Designing a nanobody against a Eubacteriales RNA-binding protein

The target was an RNA-binding protein from Eubacteriales, possibly a single domain of it: MKHEFYLKTDFIKLGQLLKAAGITDSGALAKEWIRQGSVTVGGQEETRPGRKIYPGDIIFVDGQEMEEIYVFKGTETEVFSEL

The starting nanobody, numbered sequentially along its chain, was: QVKLQESGGGLVQPGESLTLSCAVSVRDFIAYRVGWYRQAPGKQREMVASINGGGRTNYLDSVKGRFTVSRDNTKNTVKLQMNSLKPEDTAIYYCNALILVPFGYVRYWGQGTQVTVSS

Co-folded model of the target and the binder:
Amino acid sequence: MKHEFYLKTDFIKLGQLLKAAGITDSGALAKEWIRQGSVTVGGQEETRPGRKIYPGDIIFVDGQEMEEIYVFKGTETEVFSEL
Amino acid sequence: QVKLQESGGGLVQPGESLTLSCAVSVRDFIAYRVGWYRQAPGKQREMVASINGGGRTNYLDSVKGRFTVSRDNTKNTVKLQMNSLKPEDTAIYYCNALILVPFGYVRYWGQGTQVTVSS
Repeated sequence: MKHEFYLKTDFIKLGQLLKAAGITDSGALAKEWIRQGSVTVGGQEETRPGRKIYPGDIIFVDGQEMEEIYVFKGTETEVFSEL
Repeated sequence: QVKLQESGGGLVQPGESLTLSCAVSVRDFIAYRVGWYRQAPGKQREMVASINGGGRTNYLDSVKGRFTVSRDNTKNTVKLQMNSLKPEDTAIYYCNALILVPFGYVRYWGQGTQVTVSS
């Protein structure tokens, strides 16, 4: 499943991203998945939950399902006025 | 996990109607803006209709008066009633859910449902 994350800050840490994007509800589980090697950033395995993620990065989570996170720069101001 | 599932697509003749439905598997449905997008072959994906948690709607100009979006917050569903269908409405229709989250916002897409309008 493809997830489009629109980032308002300069970066987000990988562990924070998995939680914020709804891959998991728990920061502890996000860290565990990353440390187990289930996550790649730009096609390379990443085991550090503190890895900085920037607009343009693509994250794969290889678990029971393949999930992808596409990170973009957040520029849609209308979204914030409507929610 | 957030999951979106569209249904109700099909083949119809011009002037006929279809109702698309989107089931949104989330805990806090009212926090999501839900929209319908469509993509015809060789064209860019375009927003057709959207509805926020409070029921405010928006429509593509070319479908105003023909299409109606609605939501049922007790069933976590959004429907698109499409009346007076035309061949130019032929496309894959996608449900999209959007929510503000820490550090930004997230969009989730369904798999799409085909709508074909042909004489």

All structures and binding effects described here came from computation rather than measurement.

The first variant put tryptophan in place of the binder's Arg33 in CDR1 and, in CDR3, tyrosine in place of Leu98, asparagine in place of Ile99 and phenylalanine in place of Tyr105. Arg33 had formed a salt bridge with target Glu82, Leu98 had grazed target Leu83, and Ile99 had no steady contact. Tyr105 had made a backbone hydrogen bond with target Tyr6 and rested against Tyr6 and Val79. The variant scored far below the starting design, which remained the running best. No reliable pose emerged, so the cause was unclear, although tryptophan could not have supplied arginine's charge.

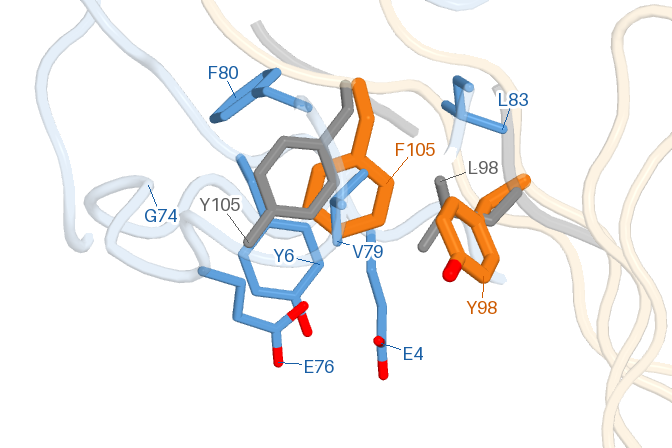
Phe105 and Tyr98 laid onto the earlier design's pose near target Tyr6, Val79 and Leu83, with old side chains gray, new ones orange and target residues blue. Each close-up shows one of several predicted models, with close polar atoms joined by dashes; the description keeps to bonds found in a majority of the models.

Next, CDR3 received isoleucine in place of Leu100, tyrosine in place of Val106, asparagine in place of Arg107 and phenylalanine in place of Tyr108. On the target, Leu100 had touched Val79 and Leu83, and Val106 had touched Phe5. Arg107 had lain against Tyr6 while pairing backbones with Glu4, and Tyr108 had touched His3 and hydrogen-bonded to the Ala21 backbone. Predicted binding was weaker. Tyr106 spread as far as target Leu17, Ala20 and Ala21, but Phe108 lacked the hydrogen bond and binder Arg33 lost its packing against Glu82. Those losses may have outweighed the added contact.

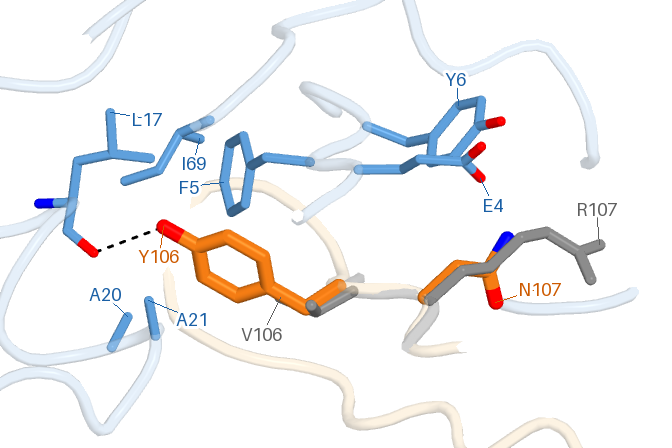
Tyr106 and Asn107 in place of valine and arginine, with target Glu4, Phe5, Tyr6, Leu17 and Ala21.

Another variant had tyrosine in place of Asn58, a CDR2 residue with no steady contact, and isoleucine in place of Val106, which had rested on target Phe5. The calculation favored it, and it became the running best. Tyr58 still made no steady contact, whereas Ile106 touched target Ala21 as well as Phe5. A slightly longer aliphatic side chain plausibly fitted this nonpolar patch better, though neither replacement was tested alone.

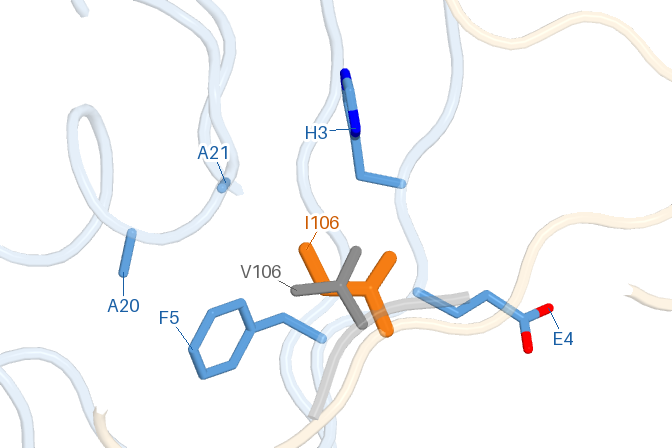
Ile106 in place of valine, with target Phe5, Ala20 and Ala21.

Onto that design went isoleucine in place of Asn52, tyrosine in place of Leu98, isoleucine in place of Pro102 and tryptophan in place of Tyr105. Asn52, in CDR2, had hydrogen-bonded to the backbone of target Leu83, Leu98 had no steady contact, and Pro102 had touched target Ala20. Tyr105 had contacted target Tyr6, Lys8 and Gly74 and hydrogen-bonded to Glu78. This combination badly underperformed the running best in silico. It yielded no dependable pose, leaving crowding and lost hydrogen bonds as possibilities only.

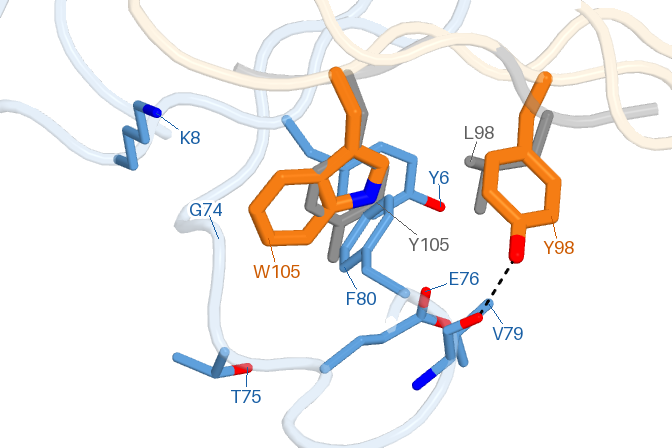
Trp105 and Tyr98 in place of tyrosine and leucine, with target Tyr6, Lys8, Gly74 and Val79.

Histidine in place of Arg33, phenylalanine in place of Arg56 and arginine in place of Gly104 were then tried together. The old residues had only brushed the target: Arg33 at Phe80 and Leu83, Arg56 at Leu83, and Gly104 at Phe5, Tyr6 and Lys8. The replacements were predicted to diminish binding greatly, and the complex could not be placed with confidence. Such light contacts did not explain the drop, though the loop may have needed glycine's small size or flexibility.

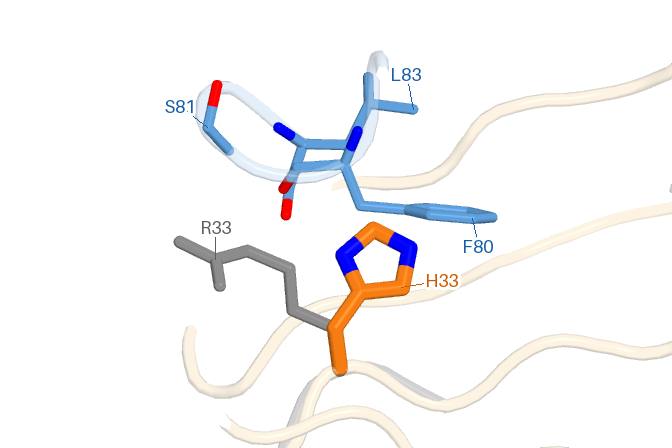
His33 in place of arginine, laid onto the earlier design's pose near target Phe80, Ser81 and Leu83.

The following variant carried isoleucine in place of Val34 in CDR1, arginine in place of Tyr58 and tyrosine in place of Phe103 in CDR3. Only Phe103 had held steady contacts, lying against target Ile12 and Gln16 with a backbone hydrogen bond to Lys8. The variant scored above the running best and replaced it. Tyr103 kept those contacts and added a hydrogen bond to Gln16, Arg58 reached the backbone of target Ser81, and Ile34 stayed off the interface. Either new polar contact could have helped, even though binder Asn52 lost its bond to target Leu83.

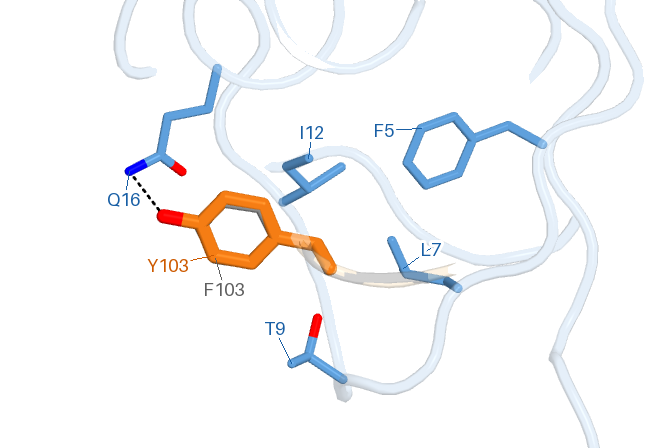
Tyr103 in place of phenylalanine, with target Thr9, Ile12 and Gln16.

Tryptophan then went in place of both Arg58 and Arg107. Arg58 had bonded to target Ser81, while Arg107, besides its contacts with target Glu4 and Tyr6, had by now formed a salt bridge with Glu82. Predicted binding was much weaker. Trp58 merely rested against Glu82, and Trp107 kept the Glu4 and Tyr6 contacts without the salt bridge. Removing positive charge beside an acidic helix probably contributed.

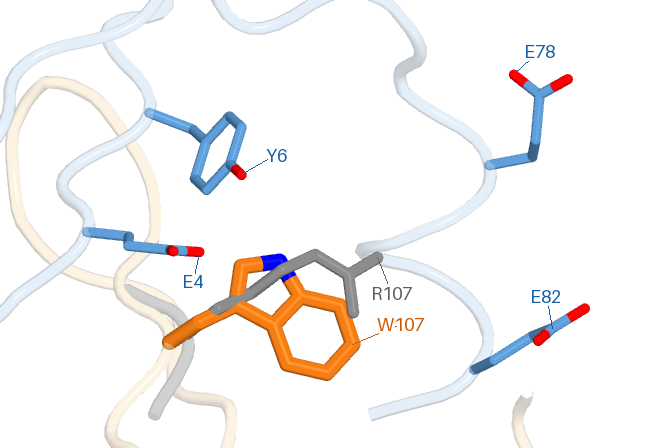
Trp107 in place of arginine, with target Glu4, Tyr6, Glu78 and Glu82.

A further variant used lysine in place of Arg58, leucine in place of Tyr103, valine in place of Ile106 and phenylalanine in place of Arg107. On the target, the old residues had engaged, respectively, Ser81; Lys8, Ile12 and Gln16; Phe5 and Ala21; and Glu4, Tyr6 and Glu82. It was disfavored by the calculation. Lys58 only skimmed the target, Leu103 lost Gln16, Val106 lost Ala21, and Phe107 could not form the salt bridge. Salt bridges gained elsewhere apparently did not compensate.

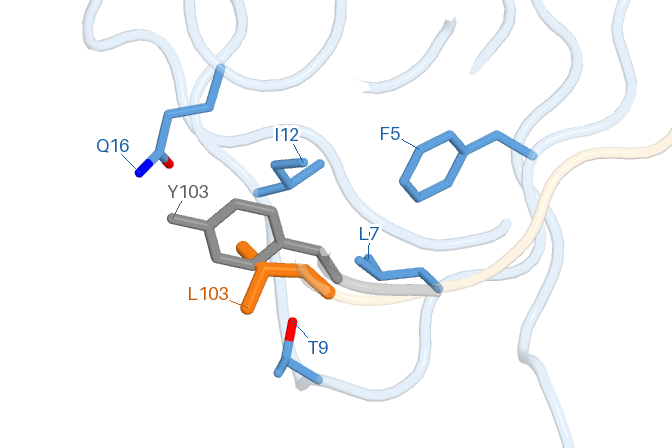
Leu103 in place of tyrosine, with target Thr9, Ile12 and Gln16.

Valine in place of Pro102 was paired with glycine in place of Tyr103. The proline had sat against target Ala20, and the tyrosine against Ile12 and Gln16. This pair scored below the running best. Val102 made only glancing contact, and Gly103 retained just the backbone bond to target Lys8. Leaving Ile12 uncovered and loosening the loop were both plausible costs.

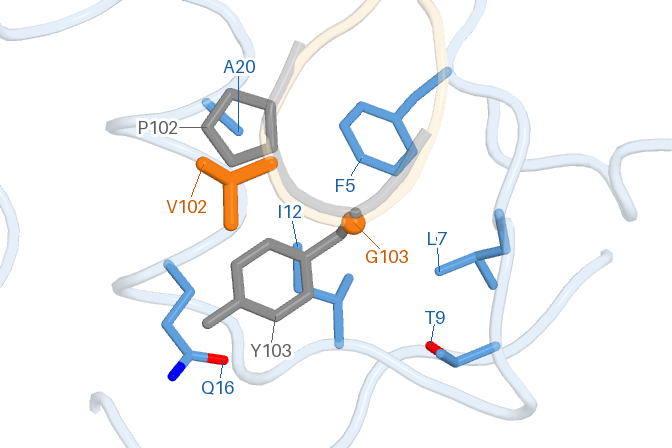
Gly103 and Val102 in place of tyrosine and proline, with target Ile12, Gln16 and Ala20.

CDR3 next took leucine in place of Pro102, asparagine in place of Tyr103, serine in place of Tyr105 and lysine in place of Arg107. Their target partners had included Ala20 for the proline, Ile12 and Gln16 for Tyr103, Tyr6, Gly74, Glu78 and Val79 for Tyr105, and Glu82 for the arginine. A large loss of binding was predicted. The backbone bonds survived, Asn103 bonded to target Thr9, and Ser105 and Lys107 both found Glu78. However, Leu102 left Ala20 and Ser105 no longer covered Tyr6 or Val79, suggesting that polar contacts were a poor exchange for nonpolar packing.

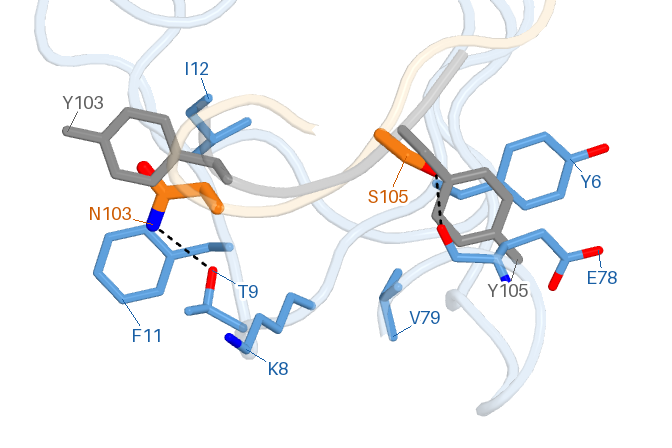
Asn103 and Ser105 in place of tyrosines, with target Tyr6, Thr9, Ile12, Glu78 and Val79.

Glycine in place of Tyr103 returned, now with valine in place of Ile106 and phenylalanine in place of Arg107. The old side chains had met target Ile12 and Gln16, Phe5 and Ala21, and Tyr6 and Glu82, respectively. The calculation strongly disfavored this variant. Backbone pairing persisted, but these positions lost their hold on Ile12, Gln16, Ala21 and Glu82, so the main chain alone seemed insufficient.

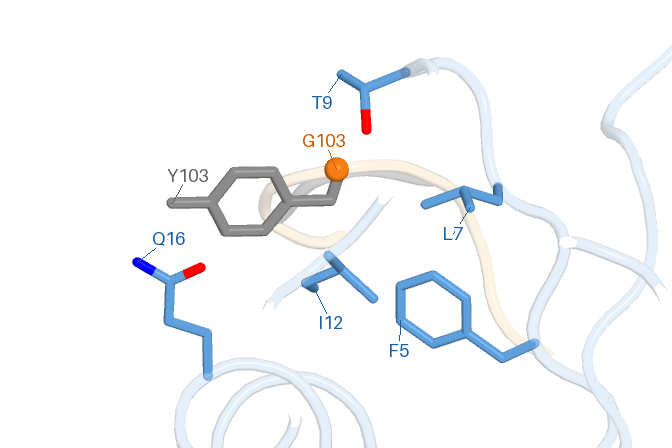
Gly103 in place of tyrosine, with target Phe5, Ile12 and Gln16.

Tyrosine in place of Leu98 was then combined with arginine in place of Tyr103. Leu98 had lightly touched target Glu82 and Leu83, and Tyr103 had covered Ile12 and Gln16. The score fell far below that of the running best, and no trustworthy pose was found. A charge beside Ile12 may have been unwelcome, but the earlier variants carrying Tyr98 had also lacked a reliable pose.

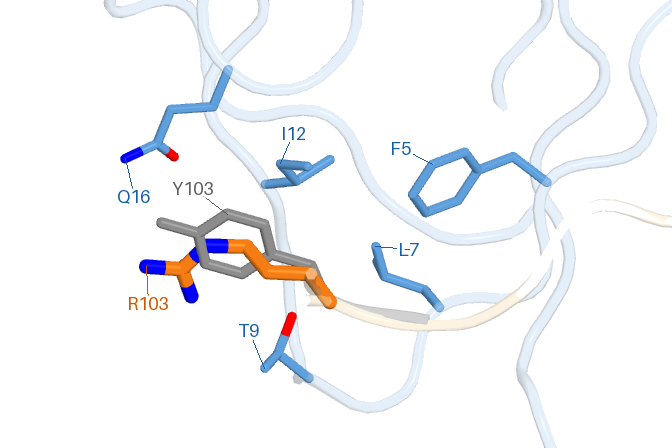
Arg103 in place of tyrosine, laid onto the earlier design's pose near target Ile12 and Gln16.

Another set comprised lysine in place of Arg58, lysine in place of Ile99, leucine in place of Tyr103 and phenylalanine in place of Arg107. Ile99 had no steady partner, while the others had made polar contacts with target Ser81, Gln16 and Glu82, respectively. In silico, the variant underperformed by a wide margin. Those polar contacts vanished, probably at a cost. Lys99 made no steady contact either, so the interface did not reveal its part.

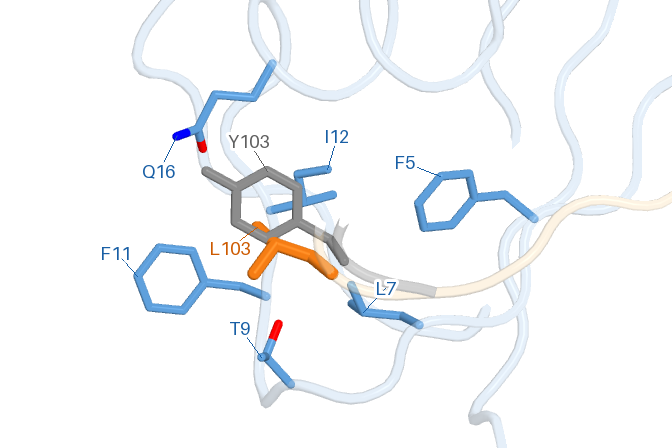
Leu103 in place of tyrosine, with target Phe11, Ile12 and Gln16.

Glutamine in place of Arg58, phenylalanine in place of Tyr103 and tryptophan in place of Tyr108 came next. Arg58 had bonded to target Ser81 and Tyr103 to Gln16, while Tyr108 had touched target Met1 and hydrogen-bonded to His3. Predicted binding was weaker than for the running best. Phe103 preserved the ring's packing without the Gln16 bond, and neither Gln58 nor Trp108 held a steady contact. The decline may have reflected these combined losses.

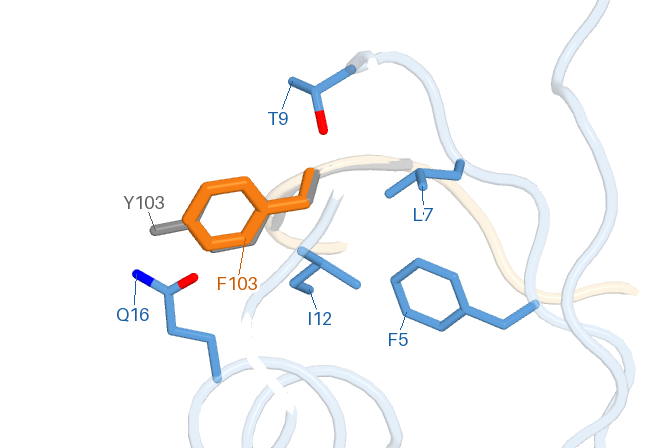
Phe103 in place of tyrosine, with target Thr9, Ile12 and Gln16.

Tyrosine in place of Leu98 appeared again, alongside phenylalanine in place of Val101. The leucine had grazed target Glu82 and Leu83, and the valine had rested on Phe5. The pair was predicted to diminish binding sharply. As with every Tyr98 variant, no convincing pose resulted. That pattern cast suspicion on a bulky ring at 98, although it was never isolated and Phe101 might also have crowded the interface.

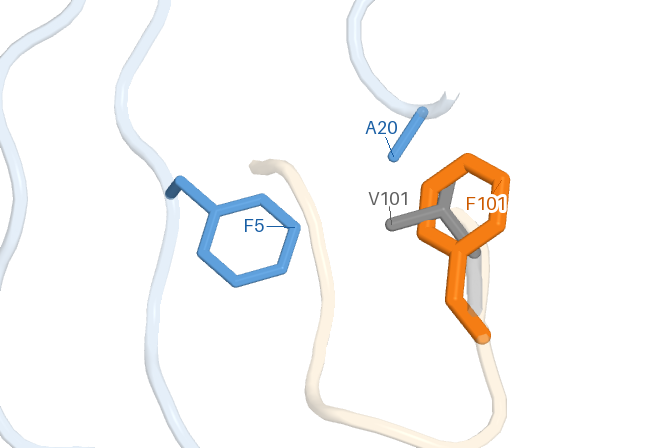
Phe101 in place of valine, with target Phe5 and Ala20.

The running best then received arginine in place of Leu98, tryptophan in place of Tyr103 and asparagine in place of Arg107. On the target, Leu98 had brushed Glu82 and Leu83, Tyr103 had engaged Ile12 and Gln16, and Arg107 had paired with Glu82. This variant scored far lower. Trp103 reached additionally to target Phe5 and Ala20, but the pose shifted, Arg98 found no steady partner and Asn107 lacked the salt bridge. The larger side chains may have disturbed the overall fit.

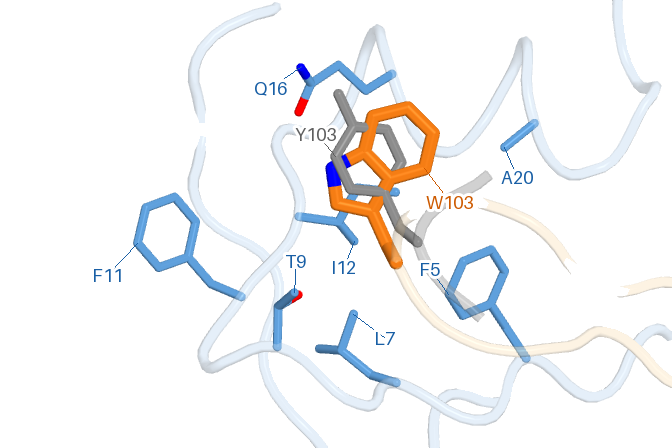
Trp103 in place of tyrosine, with target Phe5, Ile12, Gln16 and Ala20.

Aspartate in place of Leu98 was tried with phenylalanine in place of each of Tyr103, Tyr105 and Tyr108. Leu98 had only skimmed target Glu82 and Leu83, while the tyrosines had combined packing with hydrogen bonds to target Gln16, Glu78 and His3, respectively. The variant outperformed the running best in silico and was kept. Phe105 lay against target Tyr6, Val79, Phe80 and Leu83, and both Asp98 and binder Arg33 touched Val79. Phe103 kept its packing, while Phe108 had no steady contact. Without its hydroxyl, the ring at 105 may have settled better onto the hydrophobic helix face. Phe105 had also been in the low-scoring first variant, however, and no single replacement could be credited.

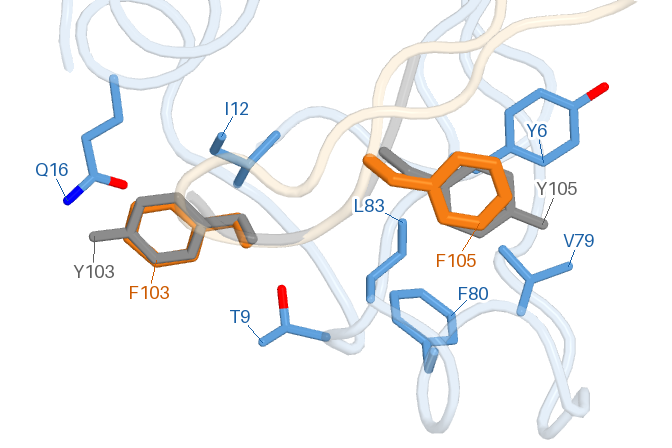
Phe105 and Phe103 in place of tyrosines, with target Tyr6, Ile12, Gln16, Val79, Phe80 and Leu83.

That design was the overall best, scoring far above the start with a confidently predicted interface. It carried Ile34, Arg58, Asp98, Phe105, Ile106 and Phe108, with position 103 back at phenylalanine: QVKLQESGGGLVQPGESLTLSCAVSVRDFIAYRIGWYRQAPGKQREMVASINGGGRTRYLDSVKGRFTVSRDNTKNTVKLQMNSLKPEDTAIYYCNADILVPFGFIRFWGQGTQVTVSS

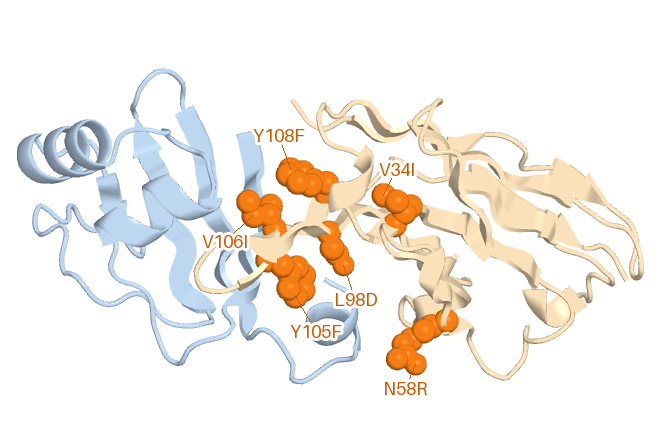
The whole final complex, with the target pale blue, the binder pale orange and side chains that differ from the start as orange spheres.

The predictions favored a CDR3 whose backbone at 103, 105 and 107 paired with target Lys8, Tyr6 and Glu4, supported by well-fitted side chains. These were phenylalanine or tyrosine at 103 against target Ile12 and Gln16, a similar ring at 105 against Tyr6 and the helix around Val79, and modest aliphatic residues at 100, 101 and 106 against Phe80 and Leu83, Phe5, and Ala21, respectively. They also favored arginines near the target's acidic helix. In the final model, binder Arg33 formed a salt bridge with Glu82 and Arg58 with both Glu78 and Glu82, while Arg107 lay against Tyr6.

The calculation disfavored variants that removed those arginines, gave up the rings at 103 or 105, replaced Pro102, or put bulky residues at 98, 101 or 104. Because replacements always came in groups, these were tendencies, and more contact alone did not ensure stronger predicted binding.